The target is UPF0102 protein HLUCCA04_04745 from Maricaulaceae.

Target sequence: MTRAARRQAERQGRRGEWLAIAYLALTGWKIIARRVKTPLGEIDIIAKRHKTLAFMEVKWRASERAALEAFQPRQQARLMRAAALWRSRRTGLNALATRFDLICVTPGRLPKHVKGVLSADSGPENHLI

Starting antibody Fv, with heavy (HC) and light (LC) chains each numbered sequentially: VH: EVQLVESGGGLVQPGGSLRLSCVASGLPFRPSATSWVRQAPGKGLEWVSAIIGSGGNTYYSDSVKGRFTISRDSSMNTLYLQMDSLRVEDTAVYFCARLGLIVLPGPFGFALVFQYWGQGTLVTVSS VL: QSVVTQPPSVSAAPGQKVTISCSGGSFGMDAPGVSWYQQLPGTAPKLLIYDDNNRPSGIPDRFSGSKSGTSATLDITGLQTGDEADYYCGTFDFSSMSEVFGGGTKLTVL

Here is the predicted structure of the unmutated complex.
């Protein structure tokens, strides 16, 4: 990957996250944290609404279908592990229902918030690397 | 067309209270973010407070936190700013402004900006 | 909390070009876009430029914006007496969920 291409990919990722945050805020979510780094991985967005604490991945793709397809089991498992670690360091949020969401960002369209992309049937152990 | 009309300004003594209103028409159904922005005489624009999203999350600048309360009626057409414990430095024209999300083609194209502004209402705090 | 800096005033004759600068630590290539607002005397601010260099419908193309590094500029060409106003840059700060405005620049048309 060239230096210019790497800078562009980082820029697209950051702009995608900003748009996702704007959309979430405007649709009633309180943003708890962004770009959270843990030893087990990075969490793009942590947000809460009502009794739900959502750990979110942002995918920037040419279409919503491509964004959904890009969120693969390895990435899902990483998100679950990072979220579990992040939550284990906090006590005030334990009562909230944990959910894993995907924010699909496509050019020229509002983000698509895909809620509950990881079910209990798909627990973290089922998405091992 | 979107219109924002402020009212409730006036002359008040320090320590007093006022309630500002902003009546909106022609706004998009969802999502919604509306703010108060003030401008002291001869000074620049200062963001004061916002109410954002259908859940009604509220935000305040440090200069007004604990003294001002933003709210919205159940119809979502009227925004309020309750101003308590007023100080001389709160003297300003108070604008109601609508925050808009503009999505443009391409990987970097969006903006979060104040697209719509009311005419302002003057609050004067003096003894 | 971020400080956004603008010159307090600029001036030029009718027909000339002016450039108004805006700088701050939150202005970068990967930051939220910069907006510009025009405030004519005795009126409310009006959106002039959004996302660094886009014009809303009804804004003439003699108004243009750009951003480089941590600095943004508004250029006005073919200056007219009706352009005499205060000009504000701003950007949305997601950490405080608020707009951060520059201090404003008074444009005088001589």
């Amino acid at each position: 990957m060239t230096r210019a291409a790497r800078r562009q990919a980082e820029r697209q990722g950051r702009r995608g996250e900003w748009l996702a945050i704007a959309y979430l805020a405007l649709t009633g979510w309180k943003i708890i944290a962004r770009r959270v780094k843990t030893p087990l991985g990075e969490i793009d967005i942590i947000a809460k609404r009502h009794k739900t604490l959502a750990f979110m991945e942002v995918k920037w793709r040419a279409s919503e279908r491509a964004a959904l397809e890009a969120f693969q089991p390895r990435q899902q498992a990483r998100l679950m592990r990072a979220a579990a670690l992040w939550r284990s360091r906090r006590t005030g949020l334990n009562a909230l229902a944990t959910r894993f969401d995907l924010i699909c960002v496509t050019p020229g369209r509002l983000p698509k918030h895909v809620k509950g992309v990881l079910s209990a049937d798909s627990g973290p152990e089922n998405h091992l690397i | 067309e979107v219109q924002l009309v402020e009212s409730g300004g006036g002359l008040v003594q320090p320590g007093g209270s006022l309630r500002l209103s902003c009546v909106a028409s022609g706004l998009p159904f969802r999502p919604s973010a509306t703010s108060w922005v003030r401008q002291a005489p001869g000074k620049g624009l200062e963001w004061v407070s916002a109410i954002i999203g259908s859940g009604g999350n509220t935000y305040y600048s440090d200069s007004v936190k604990g003294r001002f309360t933003i709210s919205r009626d159940s119809s979502m057409n009227t925004l309020y700013l309750q101003m308590d414990s007023l100080r001389v430095e709160d003297t300003a024209v108070y604008f109601c402004a609508r925050l808009g999300l503009i999505v443009l083609p391409g990987p970097f194209g969006f903006a979060l900006v104040f697209q719509y502004w009311g005419q302002g209402t003057l609050v004067t705090v003096s003894s | 909390q971020s400080v956004v800096t603008q010159p307090p005033s600029v001036s030029a004759a009718p027909g000339q070009k002016v450039t108004i600068s805006c700088s701050g630590g939150s202005f970068g290539m990967d930051a939220p876009g910069v907006s510009w607002y025009q405030q004519l005397p005795g009126t409310a601010p009006k959106l002039l430029i959004y996302d660094d260099n886009n014009r809303p419908s009804g804004i003439p193309d003699r108004f243009s914006g750009s951003k480089s590094g941590t600095s943004a500029t508004l250029d006005i060409t073919g200056l007219q007496t009706g352009d005499e106003a205060d000009y504000y840059c701003g950007t949305f700060d997601f950490s405080s969920m608020s707009e951060v405005f520059g201090g404003g620049t008074k444009l005088t048309v001589l």

All structures and outcomes here are computed predictions of the binding interface, not measurements.

## Trial 1: HC I52S and L101Y

HC I52S replaces a CDR-H2 residue resting on target A25 and L26, and HC L101Y a CDR-H3 residue against target L19 and L26. The variant is predicted to bind far worse than the starting design, which remains the current lead. No reliable pose emerges. Disrupted hydrophobic packing around target L26 is a plausible cause, though the two effects cannot be separated.

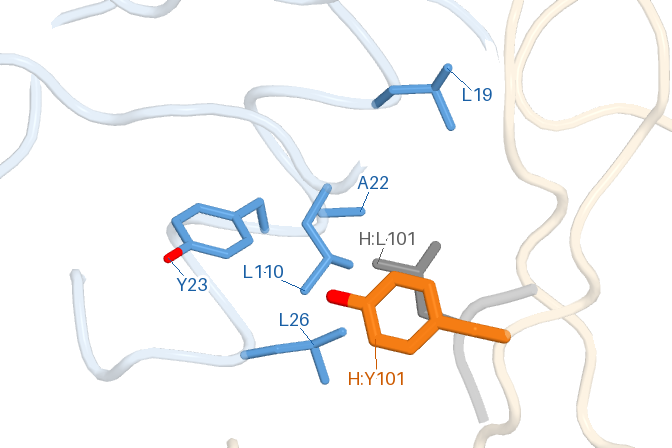
HC L101Y near target L19, Y23 and L26, with the old side chain gray, the new one orange and target residues blue. The close-ups each come from a single predicted structure, whose polar contacts are dashed; the discussion ignores those that don't recur across predictions.

## Trial 2: HC F108G

HC F108G removes a CDR-H3 ring that lies against target Q12 and R15, at a position whose backbone hydrogen-bonds to R15. Predicted affinity is higher, and the variant becomes the current lead. Glycine keeps the backbone bond, while HC L101 gains contact with target L110 and HC V103 with target L19. Shedding the ring may let the loop settle closer to these leucines.

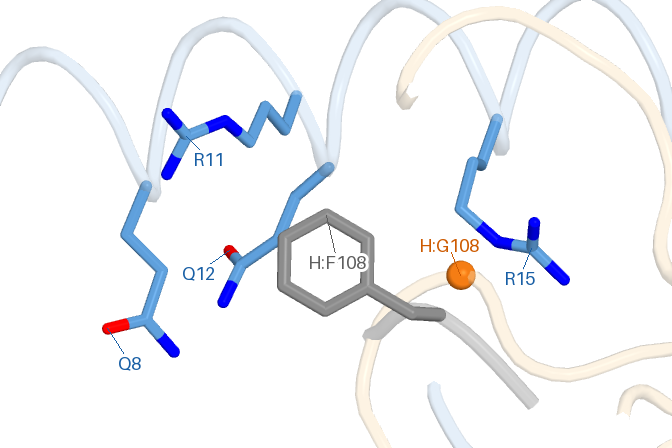
HC F108G beside target R11, Q12 and R15.

## Trial 3: HC L101A and LC G33L

HC L101A shortens a leucine that contacts target L19, Y23, L26 and L110, while LC G33L enlarges a CDR-L1 residue that grazes target R15. The pair underperforms the current lead by a wide margin in silico. Its binding mode is uncertain, but alanine could leave a hydrophobic cavity, and the new leucine could crowd target R15.

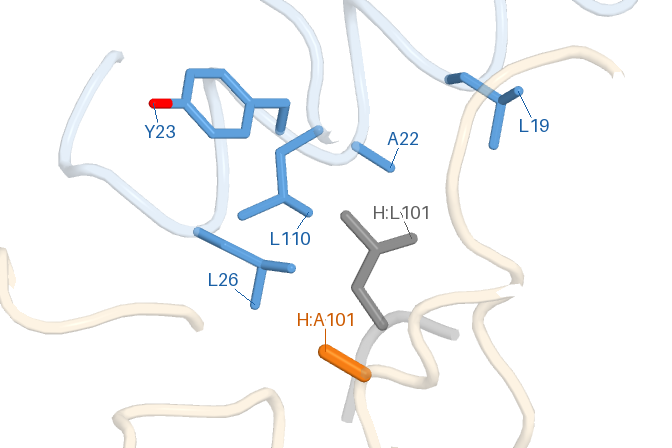
HC L101A with target L19, Y23, L26 and L110.

## Trial 4: HC A33I and G108S

HC A33I adds bulk in CDR-H1, where alanine only brushes target L26. HC G108S alters the glycine whose backbone bonds to target R15. Together they are expected to hurt binding greatly. The model cannot place this variant reliably, so contacts offer no explanation, and either mutation could be responsible.

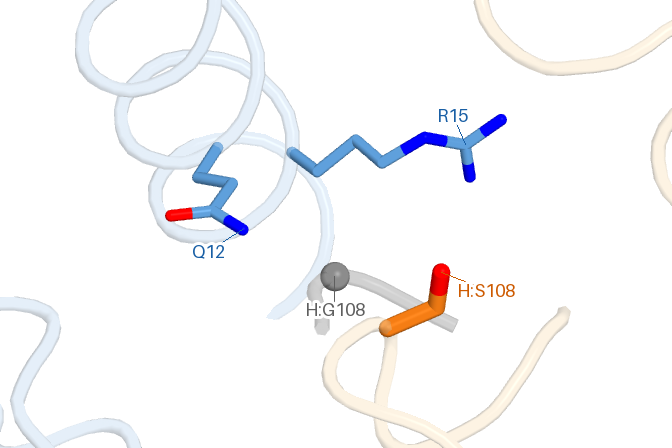
HC G108S next to target Q12 and R15.

## Trial 5: HC P105V, G108I, G109E and LC F94Q

In CDR-H3, HC P105V and G109E change residues in faint contact with target G108 and R15, respectively, and HC G108I changes one whose backbone bonds to that arginine. LC F94Q removes a CDR-L3 ring from target W18, I21 and A22. Predicted affinity is much lower, and no dependable pose results. Replacing a proline and two glycines may reshape the loop, and glutamine may suit the nonpolar patch poorly, but neither idea is tested alone.

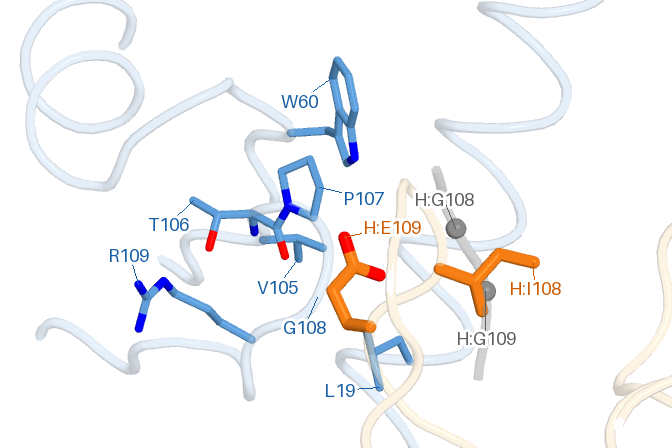
HC G108I and G109E, laid onto the earlier design's pose, near target L19, W60, P107 and G108.

## Trial 6: HC F110T

HC F110T puts a small polar residue in place of the CDR-H3 ring that sits against target W18 and L19. This mutation alone is predicted to make binding far worse. Threonine contacts target L110 instead, and although LC D30 gains a salt bridge to target R35, HC V103 loses target L19 and HC P107 loses target Q12. The scattered changes suggest that the ring helps position the antibody on the target helix.

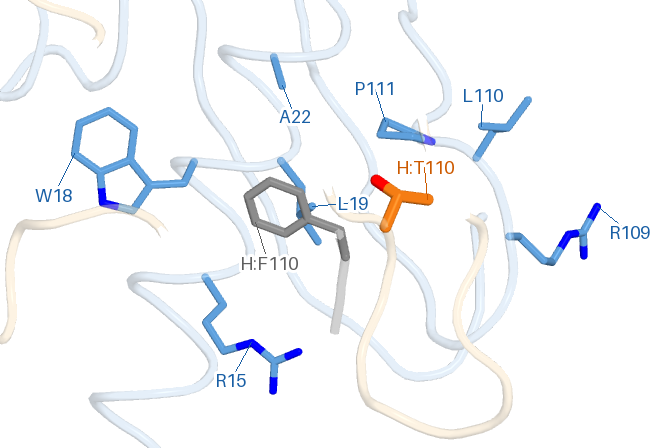
HC F110T among target R15, W18, L19 and L110.

## Trial 7: HC G53R, G55N, L112F and LC D30S

HC G53R and G55N replace CDR-H2 glycines, the first skimming target A25, L26 and G28 and the second lacking a stable contact. HC L112F enlarges a CDR-H3 residue on target A22, and LC D30S removes a CDR-L1 carboxylate paired with target R14. The variant underperforms in silico.

HC R53 finds no lasting partner, HC N55 hydrogen-bonds to the target G28 backbone, and HC F112 spans target A22 and L26. HC S54 also gains contacts along target L26 to G28. LC S30 makes a backbone hydrogen bond to target W18, but the salt bridge is gone, as is the packing of HC V103 on target L19 and HC P107 on target Q12. These losses may outweigh the gains.

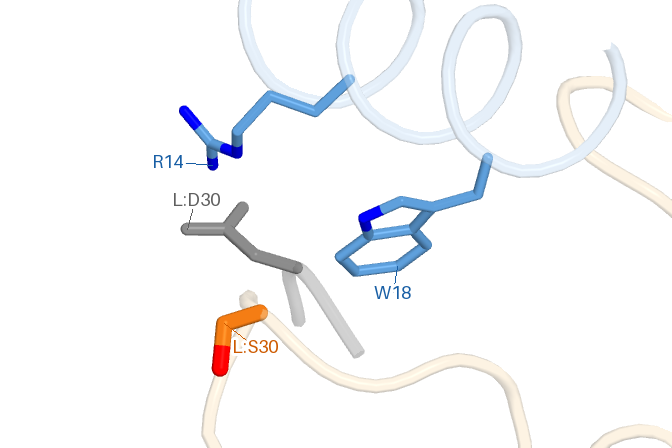
LC D30S with target R14 and W18.

## Trial 8: HC P31L, G55D, V103I and LC A31S

HC P31L changes a CDR-H1 proline against target L26 and L110, and HC G55D a glycine with no regular partner. HC V103I extends a CDR-H3 side chain lying on target L19, G108, R109 and L110. LC A31S alters a CDR-L1 residue whose backbone bonds to target R15. The combination is predicted to bind better, and all four mutations enter the current lead.

HC D55 rests on target G28 and R49, forming a salt bridge to R49 and a hydrogen bond to target H50. HC I103 keeps the valine's partners, while HC L31 and LC S31 make only light contact. HC F110 gains packing on target R15, and HC L101 loses target L110. The new charge pair is a plausible source of the improvement, although no variant isolates it.

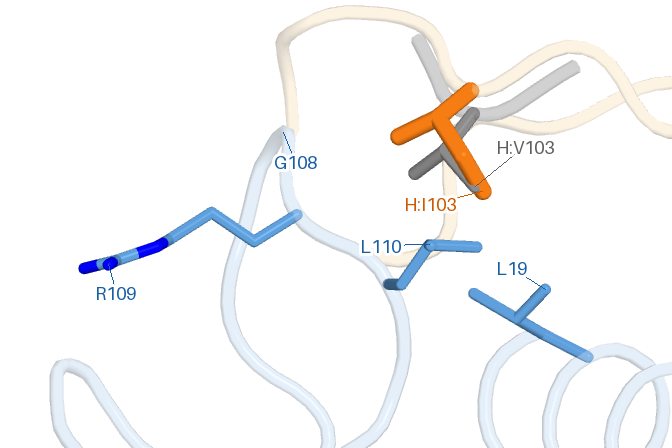
HC V103I beside target L19, G108, R109 and L110.

## Trial 9: HC I102V

HC I102V trims a CDR-H3 residue that has no persistent contact with the target. Predicted affinity is essentially unchanged, and the current lead keeps isoleucine. Valine does not engage the target either, which probably explains why the missing methyl group matters little.

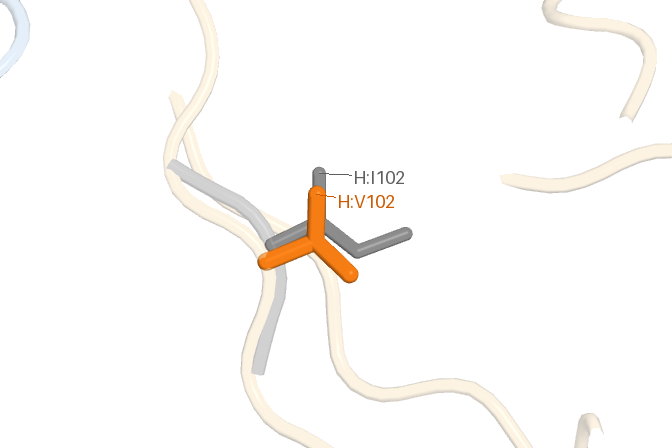
HC I102V, with no target residue near enough to be drawn.

## Trial 10: HC L101Y

HC L101Y, now on its own, replaces the leucine against target L19 and L26. The variant strongly underperforms in silico. Tyrosine lies on target L110 instead, HC I103 loses target L19, and HC P107 loses target Q12. HC F110 picks up target A22, Y23 and L110 but gives up its backbone bond to target R15. The larger, more polar side chain appears to fit the leucine's site poorly and to displace the loop.

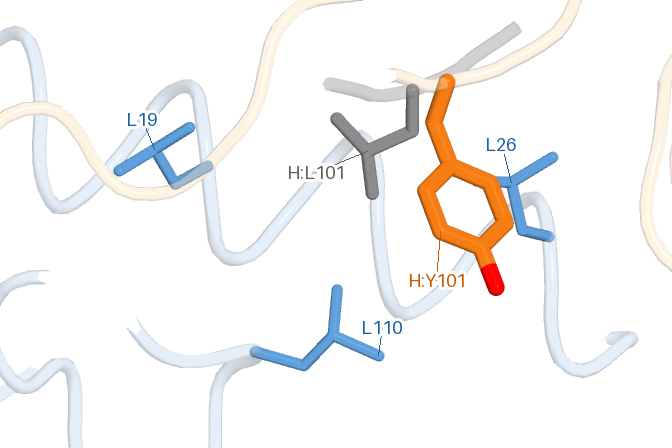
HC L101Y with target L19, L26 and L110.

## Trial 11: LC F94Y and M97L

In CDR-L3, LC F94Y adds a hydroxyl to the ring on target W18, I21 and A22, and LC M97L replaces a methionine that just reaches target A25. The pair outperforms the current lead in silico and is carried forward. LC Y94 retains packing only on target W18, and LC L97 lightly meets target I21 and A25. These contacts do not explain the gain, and neither mutation can be credited alone.

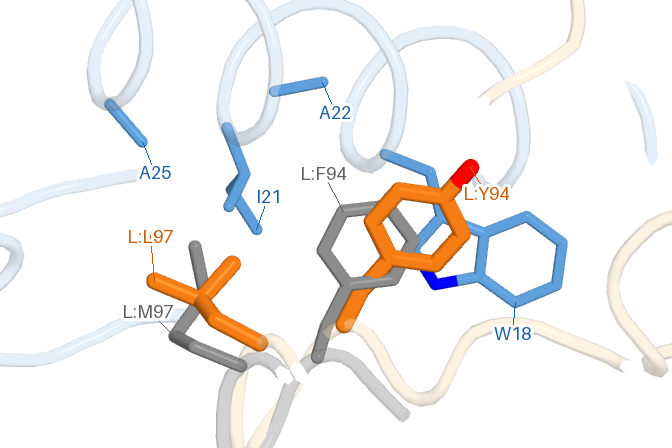
LC F94Y and M97L near target W18, I21, A22 and A25.

## Trial 12: LC M29L

LC M29L exchanges a CDR-L1 methionine that rests against target R11. The variant is predicted to bind about as well as the current lead and is not adopted. Leucine makes only glancing contact with the arginine, suggesting that close packing here contributes little.

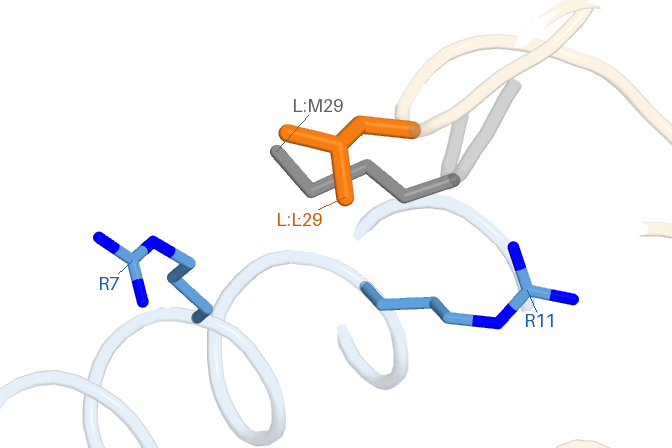
LC M29L beside target R7 and R11.

## Trial 13: HC S54D and LC D51Y

HC S54D replaces a CDR-H2 serine hydrogen-bonded to target R49, and LC D51Y a CDR-L2 aspartate salt-bridged to target R15. Predicted affinity is far lower. HC D54 merely brushes target L26, while LC Y51 lies against target R15 and LC S31 gains a backbone bond to that arginine. Losing both original polar interactions is the likely cost, in unknown proportions. An acid introduced near an arginine does not necessarily pair with it.

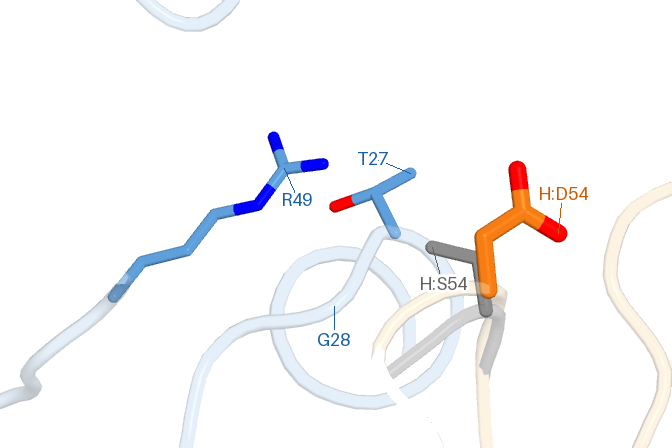
HC S54D with target T27, G28 and R49.

## Trial 14: HC P107N and G108E

HC P107N removes a CDR-H3 proline set against target Q12 and W60, and HC G108E replaces the glycine bonded through its backbone to target R15. The mutations are expected to hurt binding severely. With no trustworthy pose, the new contacts are unknown. The loop's shape may depend on a rigid proline followed by a conformationally permissive glycine.

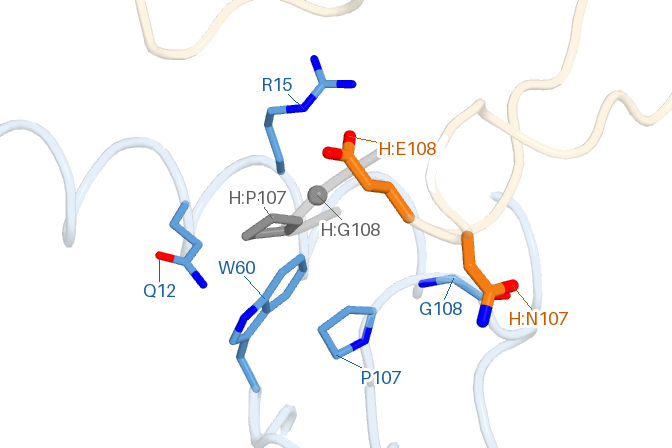
HC P107N and G108E, laid onto the earlier design's pose, near target Q12, R15 and W60.

## Trial 15: HC G53Q and N57F

In CDR-H2, HC G53Q adds a side chain where glycine skims target A25, L26 and G28, and HC N57F replaces an asparagine against target K30. The variant is predicted to bind much worse and is not retained. Neither new residue holds a target contact, and HC I52 loses target A25, although LC Y94 gains target A22 and LC L97 gains target A25. The added bulk may push CDR-H2 away from the surface.

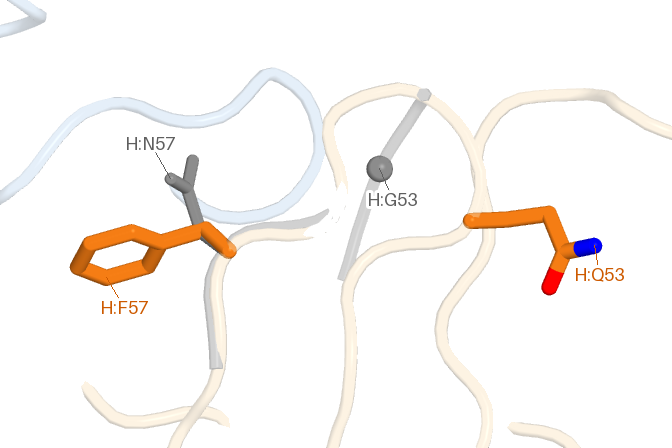
HC N57F and G53Q, with the old binder laid onto the new pose and no target residue close enough to be drawn.

## The resulting design

The best design overall comes from trial 11 and carries HC P31L, G55D, V103I and F108G with LC A31S, F94Y and M97L. It is predicted to bind far better than the starting design, with moderate confidence in the modelled interface.

Final sequence: VH: EVQLVESGGGLVQPGGSLRLSCVASGLPFRLSATSWVRQAPGKGLEWVSAIIGSDGNTYYSDSVKGRFTISRDSSMNTLYLQMDSLRVEDTAVYFCARLGLIILPGPGGFALVFQYWGQGTLVTVSS VL: QSVVTQPPSVSAAPGQKVTISCSGGSFGMDSPGVSWYQQLPGTAPKLLIYDDNNRPSGIPDRFSGSKSGTSATLDITGLQTGDEADYYCGTFDYSSLSEVFGGGTKLTVL

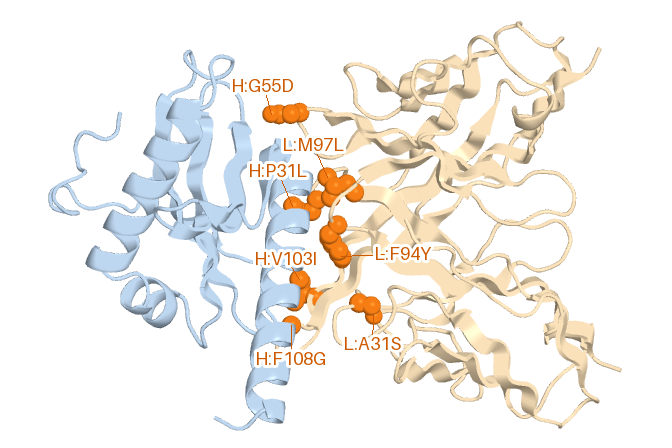
The whole final complex, with the target pale blue, the binder pale orange and side chains that differ from the start as orange spheres.

## What the predictions favor

The predictions favor a closely fitted hydrophobic center over target W18, L19, A25, L26 and L110. Aliphatic side chains at HC 31, 52, 101 and 103 cover the leucines, and aromatic rings at HC 110 and LC 94 meet the tryptophan. Single mutations give the clearest support for leucine over tyrosine at HC 101, phenylalanine over threonine at HC 110, and glycine over phenylalanine at HC 108, where the backbone bonds to target R15.

Around this center, the favored design pairs acids with arginines: LC D30 with target R14, LC D51 with target R15, and HC D55 with target R49, which also hydrogen-bonds to HC S54. Conservative changes at HC 102 and LC 29 make little predicted difference. On the less direct evidence of combined mutations, the predictions argue against removing the two LC acids, shrinking HC I52 or L101, adding bulk at HC G53 or N57, and disturbing the prolines and glycines from HC 105 to 109.